Substitutions in a minibinder against a gluconate 2-dehydrogenase subunit 3 family protein

Target, from a Gammaproteobacteria bacterium: MSDLIKSDNPFTEDELAAMRRVAGLMIPASEEFGVPGADDDAIFAAVALRCAEASDVLKAGIAAMESMAGERHDARYVELAADDAGKLAVDLQGARESFMRLLMSNIAQCYYLDDRVLEALDIEPRPPFPEGHEVEQGDWSLLDPVRSRDKFYRPV

Starting binder, 68 residues: SPLDFIKRIFFNIADFAGFPDDFKEELRELFEELEEKSDDFSPEELREIFEEASEAMDDYMLESRRKR

Predicted starting complex, target first:
């Protein structure tokens, strides 16, 4: 498990465990689709690598998360039931927006790039040629529902 | 189906991240529209849907805070 995480990573084992708990709660494994969760060894190693670029923000956020877990439940974050851990993470987003935003964004991005996830979606790698013109008669209008939804793009 | 899988992931993220009910209803409506049109999604179209929806979710997470 930790063998995939570089020895010079800035996070302690306890910090990694807390981050991994968030990953597994955010994107659990699915037997229905035959895919791992974001707490998979390889996916989470990529998450930890990306999070290392903002280690100060992540470490401060993890410390706040563990303090809140101790105050509310007299426990470490990884010891919380899934519902309690989820509610704590939601509350922490208001107080530690940079931390939770970075962590969840890195988790999502690493999950979406994993080969097993892409295979379950039947998604091929990007074409090797810049021949995007051949797909212009493809049904790009299928993306209009996503692109036209203001609620995805207007939080304020 | 691949679209069902994408839908499951996005709703898990929205539930975990505490997205508002009206945002989650917009996601539901989006996937209903995509499902009505989905019979012939190519792998490239599925990838674009995945990328666009993922970017929208990331942008919402980045902008949903009250930071100025």
């Amino acid at each position: 498990m930790s063998d995939l995480i570089k020895s010079d990573n800035p996070f302690t084992e306890d910090e990694l465990a807390a981050m991994r708990r968030v990953a597994g709660l955010m994107i659990p494994a699915s037997e229905e689709f035959g895919v791992p969760g974001a707490d998979d060894d390889a996916i989470f190693a990529a998450v930890a690598l990306r999070c290392a670029e903002a280690s100060d923000v992540l470490k401060a956020g993890i410390a706040a998360m563990e303090s809140m877990a101790g105050e509310r439940h007299d426990a470490r974050y990884v010891e919380l039931a899934a519902d309690d851990a989820g509610k704590l993470a939601v509350d922490l987003q208001g107080a530690r927006e940079s931390f939770m935003r970075l962590l969840m964004s890195n988790i999502a991005q690493c999950y979406y790039l994993d080969d097993r996830v892409l295979e379950a979606l039947d998604i091929e790698p990007r074409p090797p040629f810049p021949e995007g013109h051949e797909v212009e008669q493809g049904d790009w209008s299928l993306l209009d529902p996503v692109r036209s939804r203001d609620k995805f793009y207007r939080p304020v | 189906s691949p679209l069902d899988f994408i839908k499951r992931i996005f709703f898990n993220i929205a539930d975990f991240a505490g997205f508002p009910d009206d945002f989650k209803e917009e996601l539901r409506e989006l996937f209903e529209e995509l499902e009505e049109k989905s019979d012939d999604f190519s792998p490239e179209e599925l990838r674009e849907i995945f990328e666009e929806a993922s970017e929208a979710m990331d942008d919402y997470m980045l902008e949903s805070r009250r930071k100025r």

The binder had three helices. Helix 1 lay against a largely hydrophobic surface including target M26, F33, M104 and L121. Helix 2 ran along target L142 to F152, and helix 3 reached target Y112 and W140. All structures and binding outcomes here were computed, and none came from experiment. Each candidate was built on and compared with the reference, the best design up to that point.

1. The candidate carried F5L/E26D. In helix 1, F5 packed on target F33, V35, V117 and L121; in helix 2, E26 paired with target R149 and touched K151 and F152. Predicted affinity was essentially unchanged, and the reference stood. The pose shifted and D26 made no steady contact, but L5 retained much of the packing, suggesting that leucine can serve here.

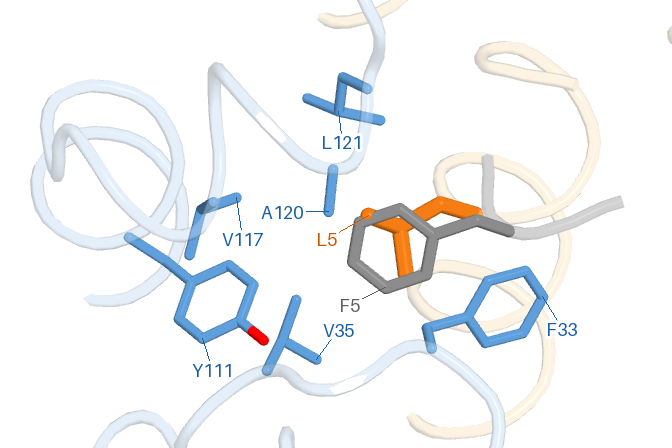
Close-up of F5L (old side chain gray, new orange) with target F33, V35, Y111, V117, A120 and L121 in blue. Dashes in these pictures mark polar contacts in a single prediction; the discussion ignores those that don't recur across predictions.

2. R47M replaced a helix 3 arginine that packed on target I123 and R126, close to the latter's like charge. The modelled interface held level, and the substitution was dropped. M47 moved onto target Y112 while binder F10 and S54 left it, perhaps cancelling any relief from repulsion.

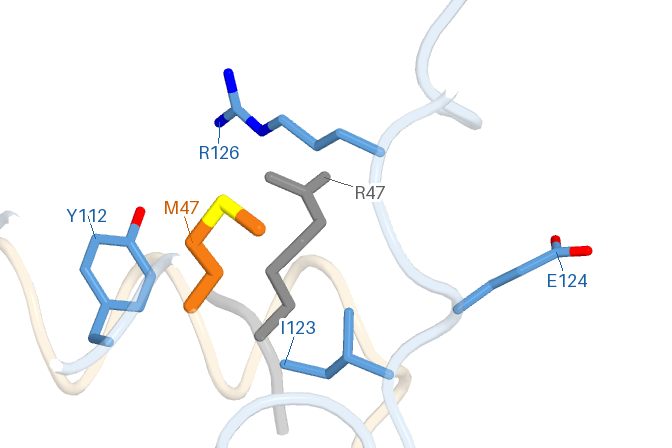
R47M with target Y112, I123, E124 and R126.

3. E48F put an aromatic ring in helix 3 where glutamate had touched target W140. No predicted gain followed, and it was not kept. F48 also reached target L143 and R147, but the shifted pose cost helix 1 some packing, a possible trade-off.

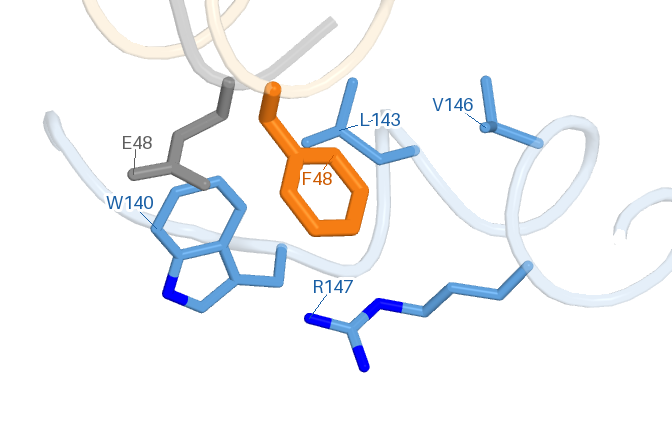
E48F with target W140, L143, V146 and R147.

4. A17L enlarged a helix 1 alanine that touched target M104 and hydrogen-bonded through its backbone to target Q93. Predicted affinity was much higher, and this became the reference. In a shifted pose, L17 packed among target M26, M100 and M104. Leucine probably filled a hydrophobic hollow that alanine had left largely empty.

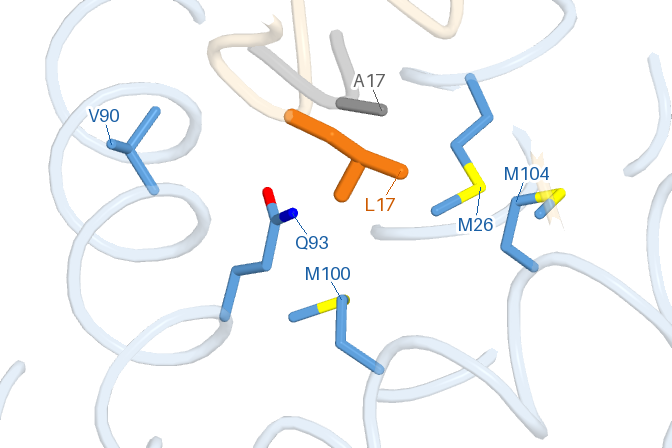
A17L with target M26, V90, Q93, M100 and M104.

5. In L27F/E45D, L27 of helix 2 had grazed target F152, and E45 of helix 3 had rested on target W140. The pair was predicted to be neutral and was set aside. The pose moved, with F27 meeting target V146 and D45 nearing target D139, so repulsion may have offset the new packing.

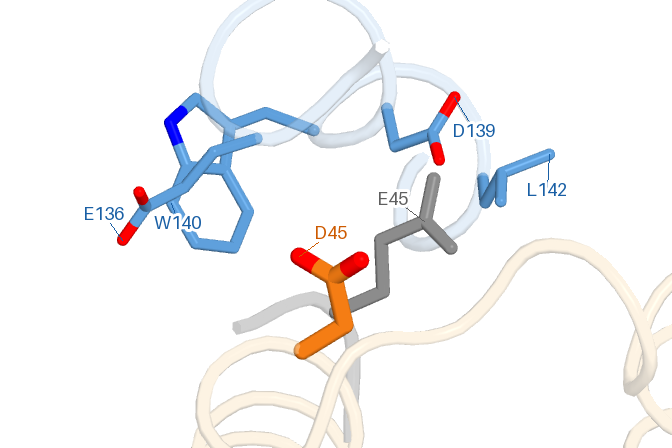
E45D with target E136, D139, W140 and L142.

6. F5S/F41V changed two phenylalanines: F5 lay on target F33, V35, Y111 and L121, and the loop residue F41 on target L142. The modelled interface deteriorated, and both were rejected. In an altered pose, S5 touched only target L121 and V41 had no steady partner. Lost hydrophobic burial was the likely cause, though its division between the positions was unresolved.

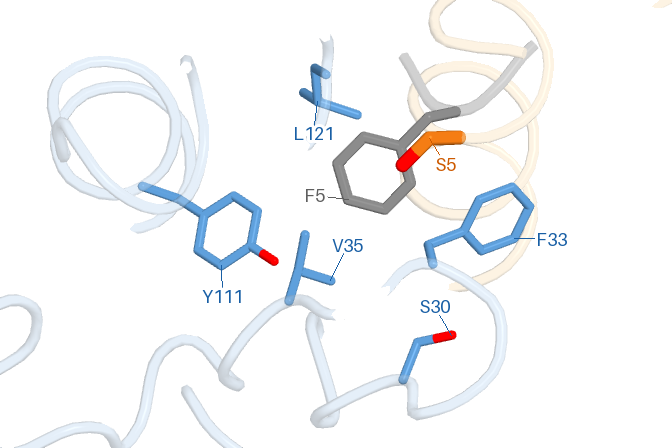
F5S with target S30, F33, V35, Y111 and L121.

7. R8Q/E45R altered R8 in helix 1, which formed a salt bridge with target E32 and packed on F33, and E45, which touched target W140. Predicted affinity stayed about level, leaving the reference in place. As the pose shifted, R45 lost contact, while Q8 stayed on target F33 and hydrogen-bonded to S30, possibly compensating for the salt bridge.

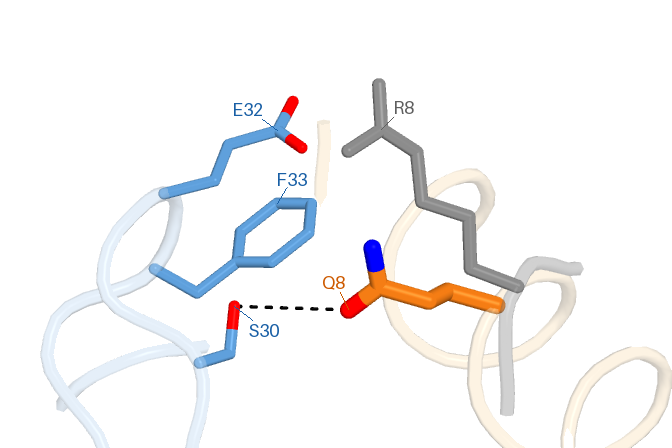
R8Q with target S30, E32 and F33.

8. F50L/D58L placed two leucines in helix 3, where F50 had packed on target Y112 and D58 had paired with target R101. The predicted loss was large, and the candidate was discarded. No reliable binding mode emerged, so new contacts could not be assessed. Removing the aromatic packing, the salt bridge or both may have been responsible.

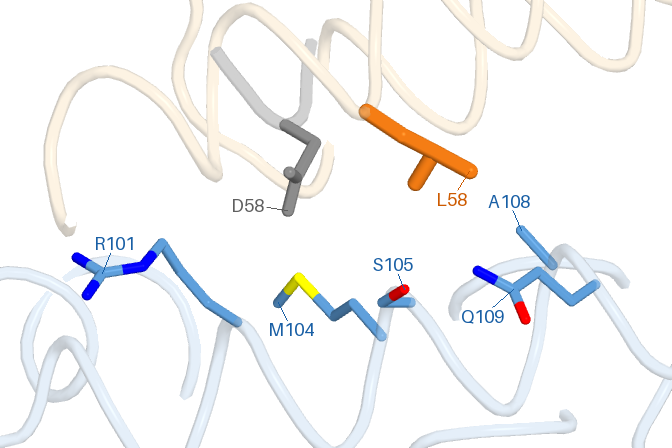
D58L with target R101, M104, S105, A108 and Q109.

9. S54L replaced a helix 3 serine that only brushed target A108. The modelled interface improved, and the substitution was carried forward. L54 packed on target M104, A108 and Q109, and binder M61 also met target M104. The larger, nonpolar side chain apparently closed a gap against this target helix.

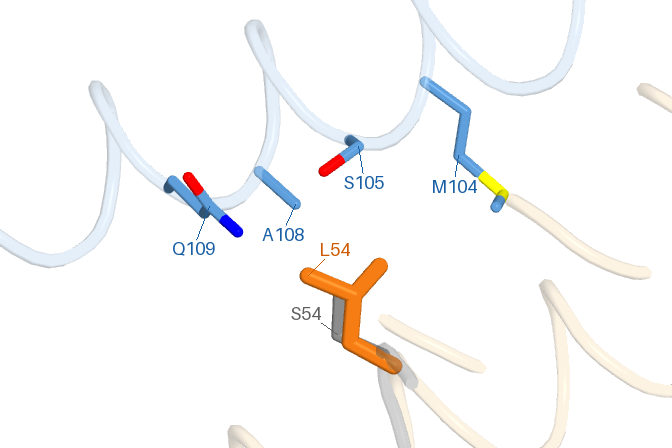
S54L with target M104, S105, A108 and Q109.

10. R8E/R68Q reversed the charge of R8, still paired with target E32 and lying on F33, and neutralized the terminal R68, which had no steady partner. Predicted affinity was higher, and both entered the reference. E8 hydrogen-bonded to target S30 and remained on F33, but faced the like charge of E32; Q68 stayed free. These contacts did not readily explain the result, as glutamine had made the same hydrogen bond without a predicted gain.

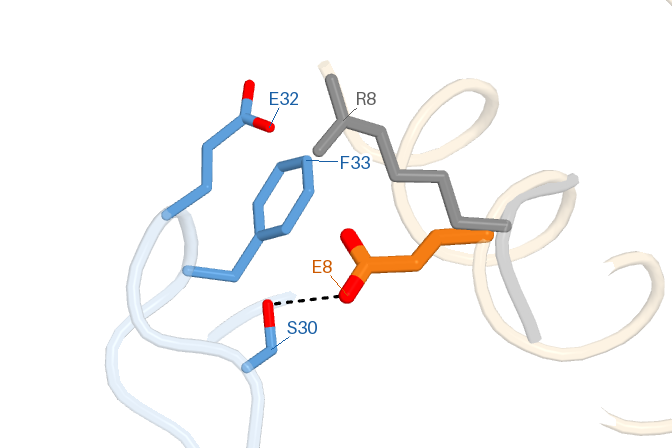
R8E with target S30, E32 and F33.

11. L17M/E29D changed L17, which contacted target Q93, M100 and M104, and shortened E29 in helix 2, a salt-bridge partner of target R149. The modelled interface was comparable, and neither was adopted. M17 still packed on both target methionines, as expected of a similarly sized hydrophobic residue. Binder D29 and E26 both lacked bridges to target R149, with little apparent cost.

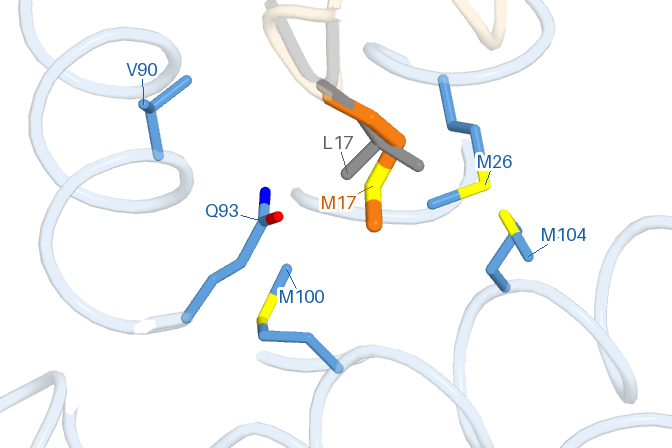
L17M with target M26, V90, Q93, M100 and M104.

12. D58E lengthened the acid that paired with target R101. It was expected neither to help nor to hurt, and aspartate stayed. E58 packed on target R101 and hydrogen-bonded to S105 in place of the salt bridge, while binder L54 lost some packing. The exchange appeared roughly even.

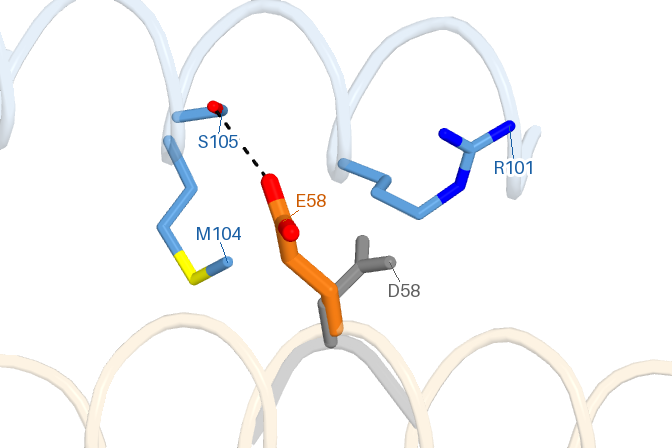
D58E with target R101, M104 and S105.

13. D22Q/M57L involved D22 in helix 2, in marginal contact with target R154, and M57 in helix 3, on target M104. Predicted affinity barely moved, and the reference was retained. Q22 had no steady partner, and L57 preserved the hydrophobic contact. Binder E26 and E29 again lost their bridges to target R149, suggesting that these contributed little.

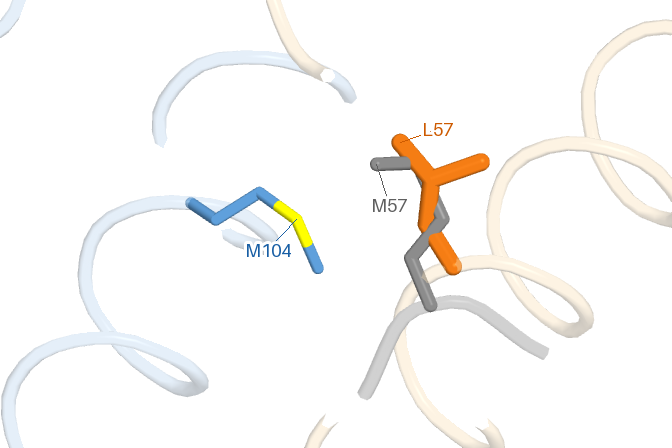
M57L with target M104.

14. L62R/R65A lay near the end of helix 3. L62 packed on target R101, while R65 hydrogen-bonded to target Q93 and touched G94 and E97. The result was a predicted gain, and the pair was kept. R62 stayed on target R101 despite their like charges, A65 touched only target E97, and binder K67 reached target P155. The contacts offered no clear explanation, and neither substitution was tested alone.

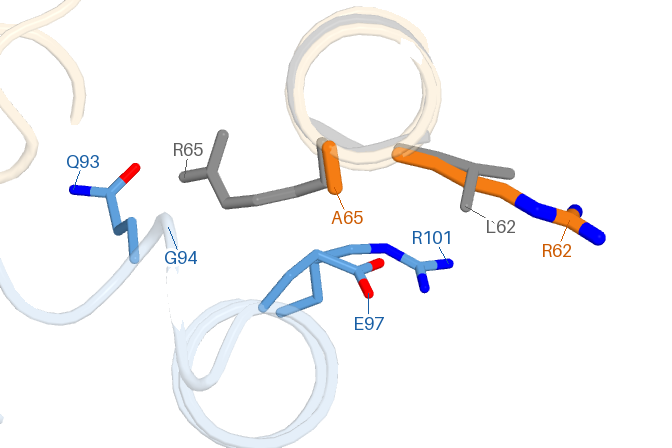
R65A and L62R with target Q93, G94, E97 and R101.

15. In D22T/A56Y, D22 had no steady contact, and A56 of helix 3 touched target F152. The modelled interface was no better or worse, so both were dropped. Neither new residue engaged the target steadily, and binder F23 lost target F152. The tyrosine seemingly found no pocket to fill.

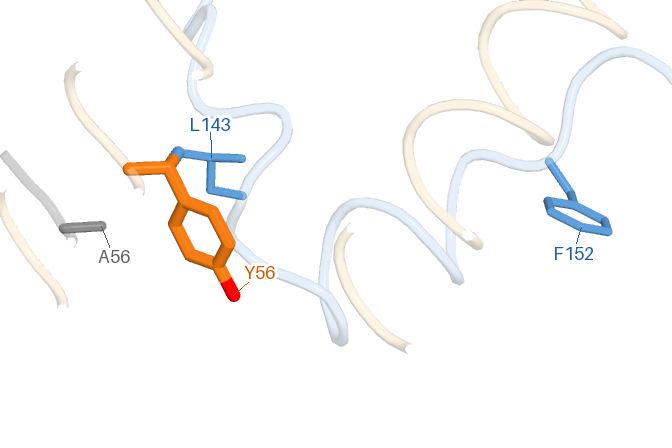
A56Y with target L143 and F152.

16. D58E was tested on the updated reference, in which D58 still paired with target R101. Predicted affinity again held steady, and the substitution was left out. E58 once more packed on target R101 and hydrogen-bonded to S105, suggesting that either acid could suit this polar spot.

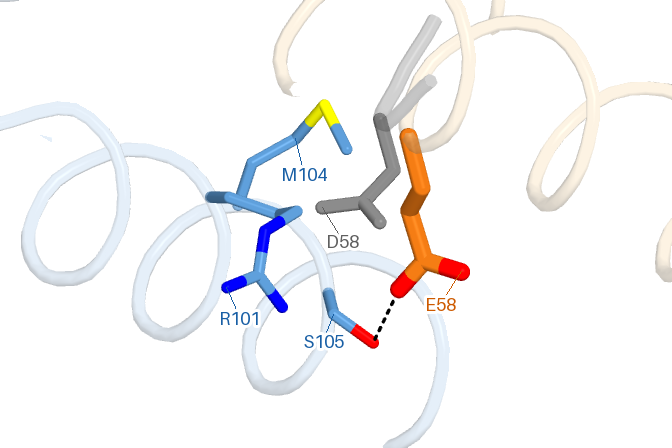
D58E with target R101, M104 and S105.

17. E45A trimmed a glutamate that now only skimmed target D139, L142 and L143. There was no appreciable predicted effect, and the reference stood. A45 remained in faint contact with target D139 and L143, consistent with a peripheral position.

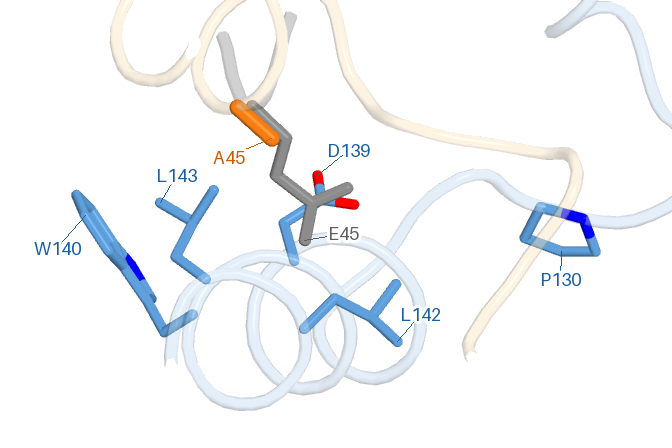
E45A with target P130, D139, W140, L142 and L143.

18. I9T/E26M changed I9 in helix 1, which packed on target I27 and Y111, and E26, which paired with target R149 and touched F152. Predicted affinity was lower, and the candidate was rejected. T9 kept target I27 and hydrogen-bonded to Y112, M26 had no steady contact, and binder F5, I6 and E8 each lost an interaction. Because losing the E26 bridge had been tolerated earlier, a polar residue at position 9 was the likelier cause, though this was not isolated.

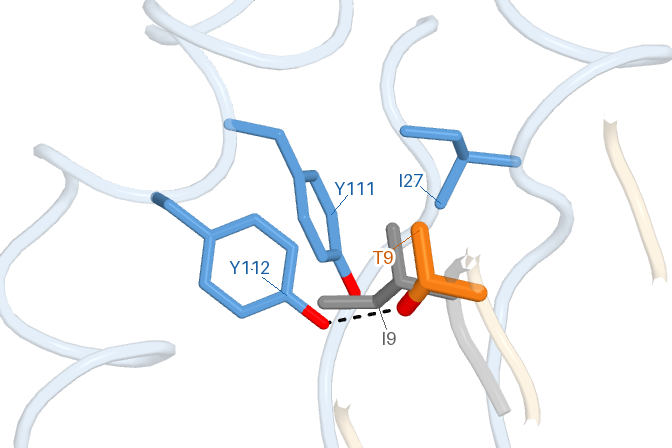
I9T with target I27, Y111 and Y112.

The best design was candidate 14, carrying R8E/A17L/S54L/L62R/R65A/R68Q, and its confidently modelled interface was much improved over the start.

Final binder: SPLDFIKEIFFNIADFLGFPDDFKEELRELFEELEEKSDDFSPEELREIFEEALEAMDDYMRESARKQ

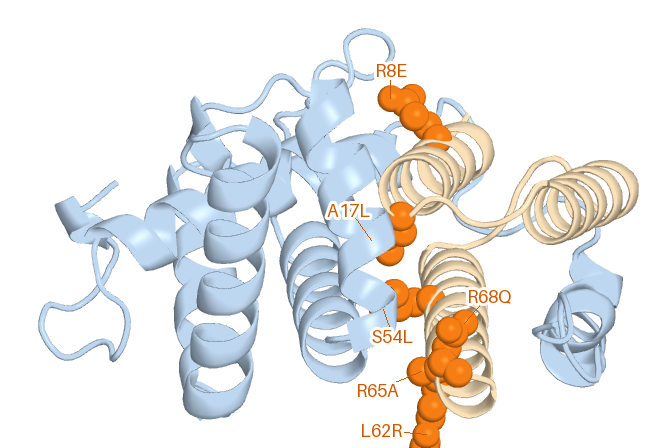
The final complex, with the target pale blue, the binder pale orange and side chains that differ from the start as orange spheres.

The predictions favored filling the hydrophobic surface around target M104. Binder position 17 did best with leucine or methionine against target M26, M100 and M104, and position 54 with leucine against target M104 and A108. Binder I13, F16, M57 and M61 surrounded this core, and F5 and I9 extended the packing toward target I27, F33, Y111 and L121. In helix 3, the predictions supported keeping F50 on target Y112 and an acid at position 58 beside target R101. They also favored E8 with Q68 and R62 with A65, as pairs and for unclear reasons.

Binder positions 22 and 45 were permissive, the salt bridges from binder E26 and E29 to target R149 appeared dispensable, and added aromatics at 27, 48 or 56 brought no predicted gain. The changes to avoid, on evidence from paired substitutions only, were small polar residues at 5 or 9, shrinking F41, and above all replacing F50 and D58 together with leucine.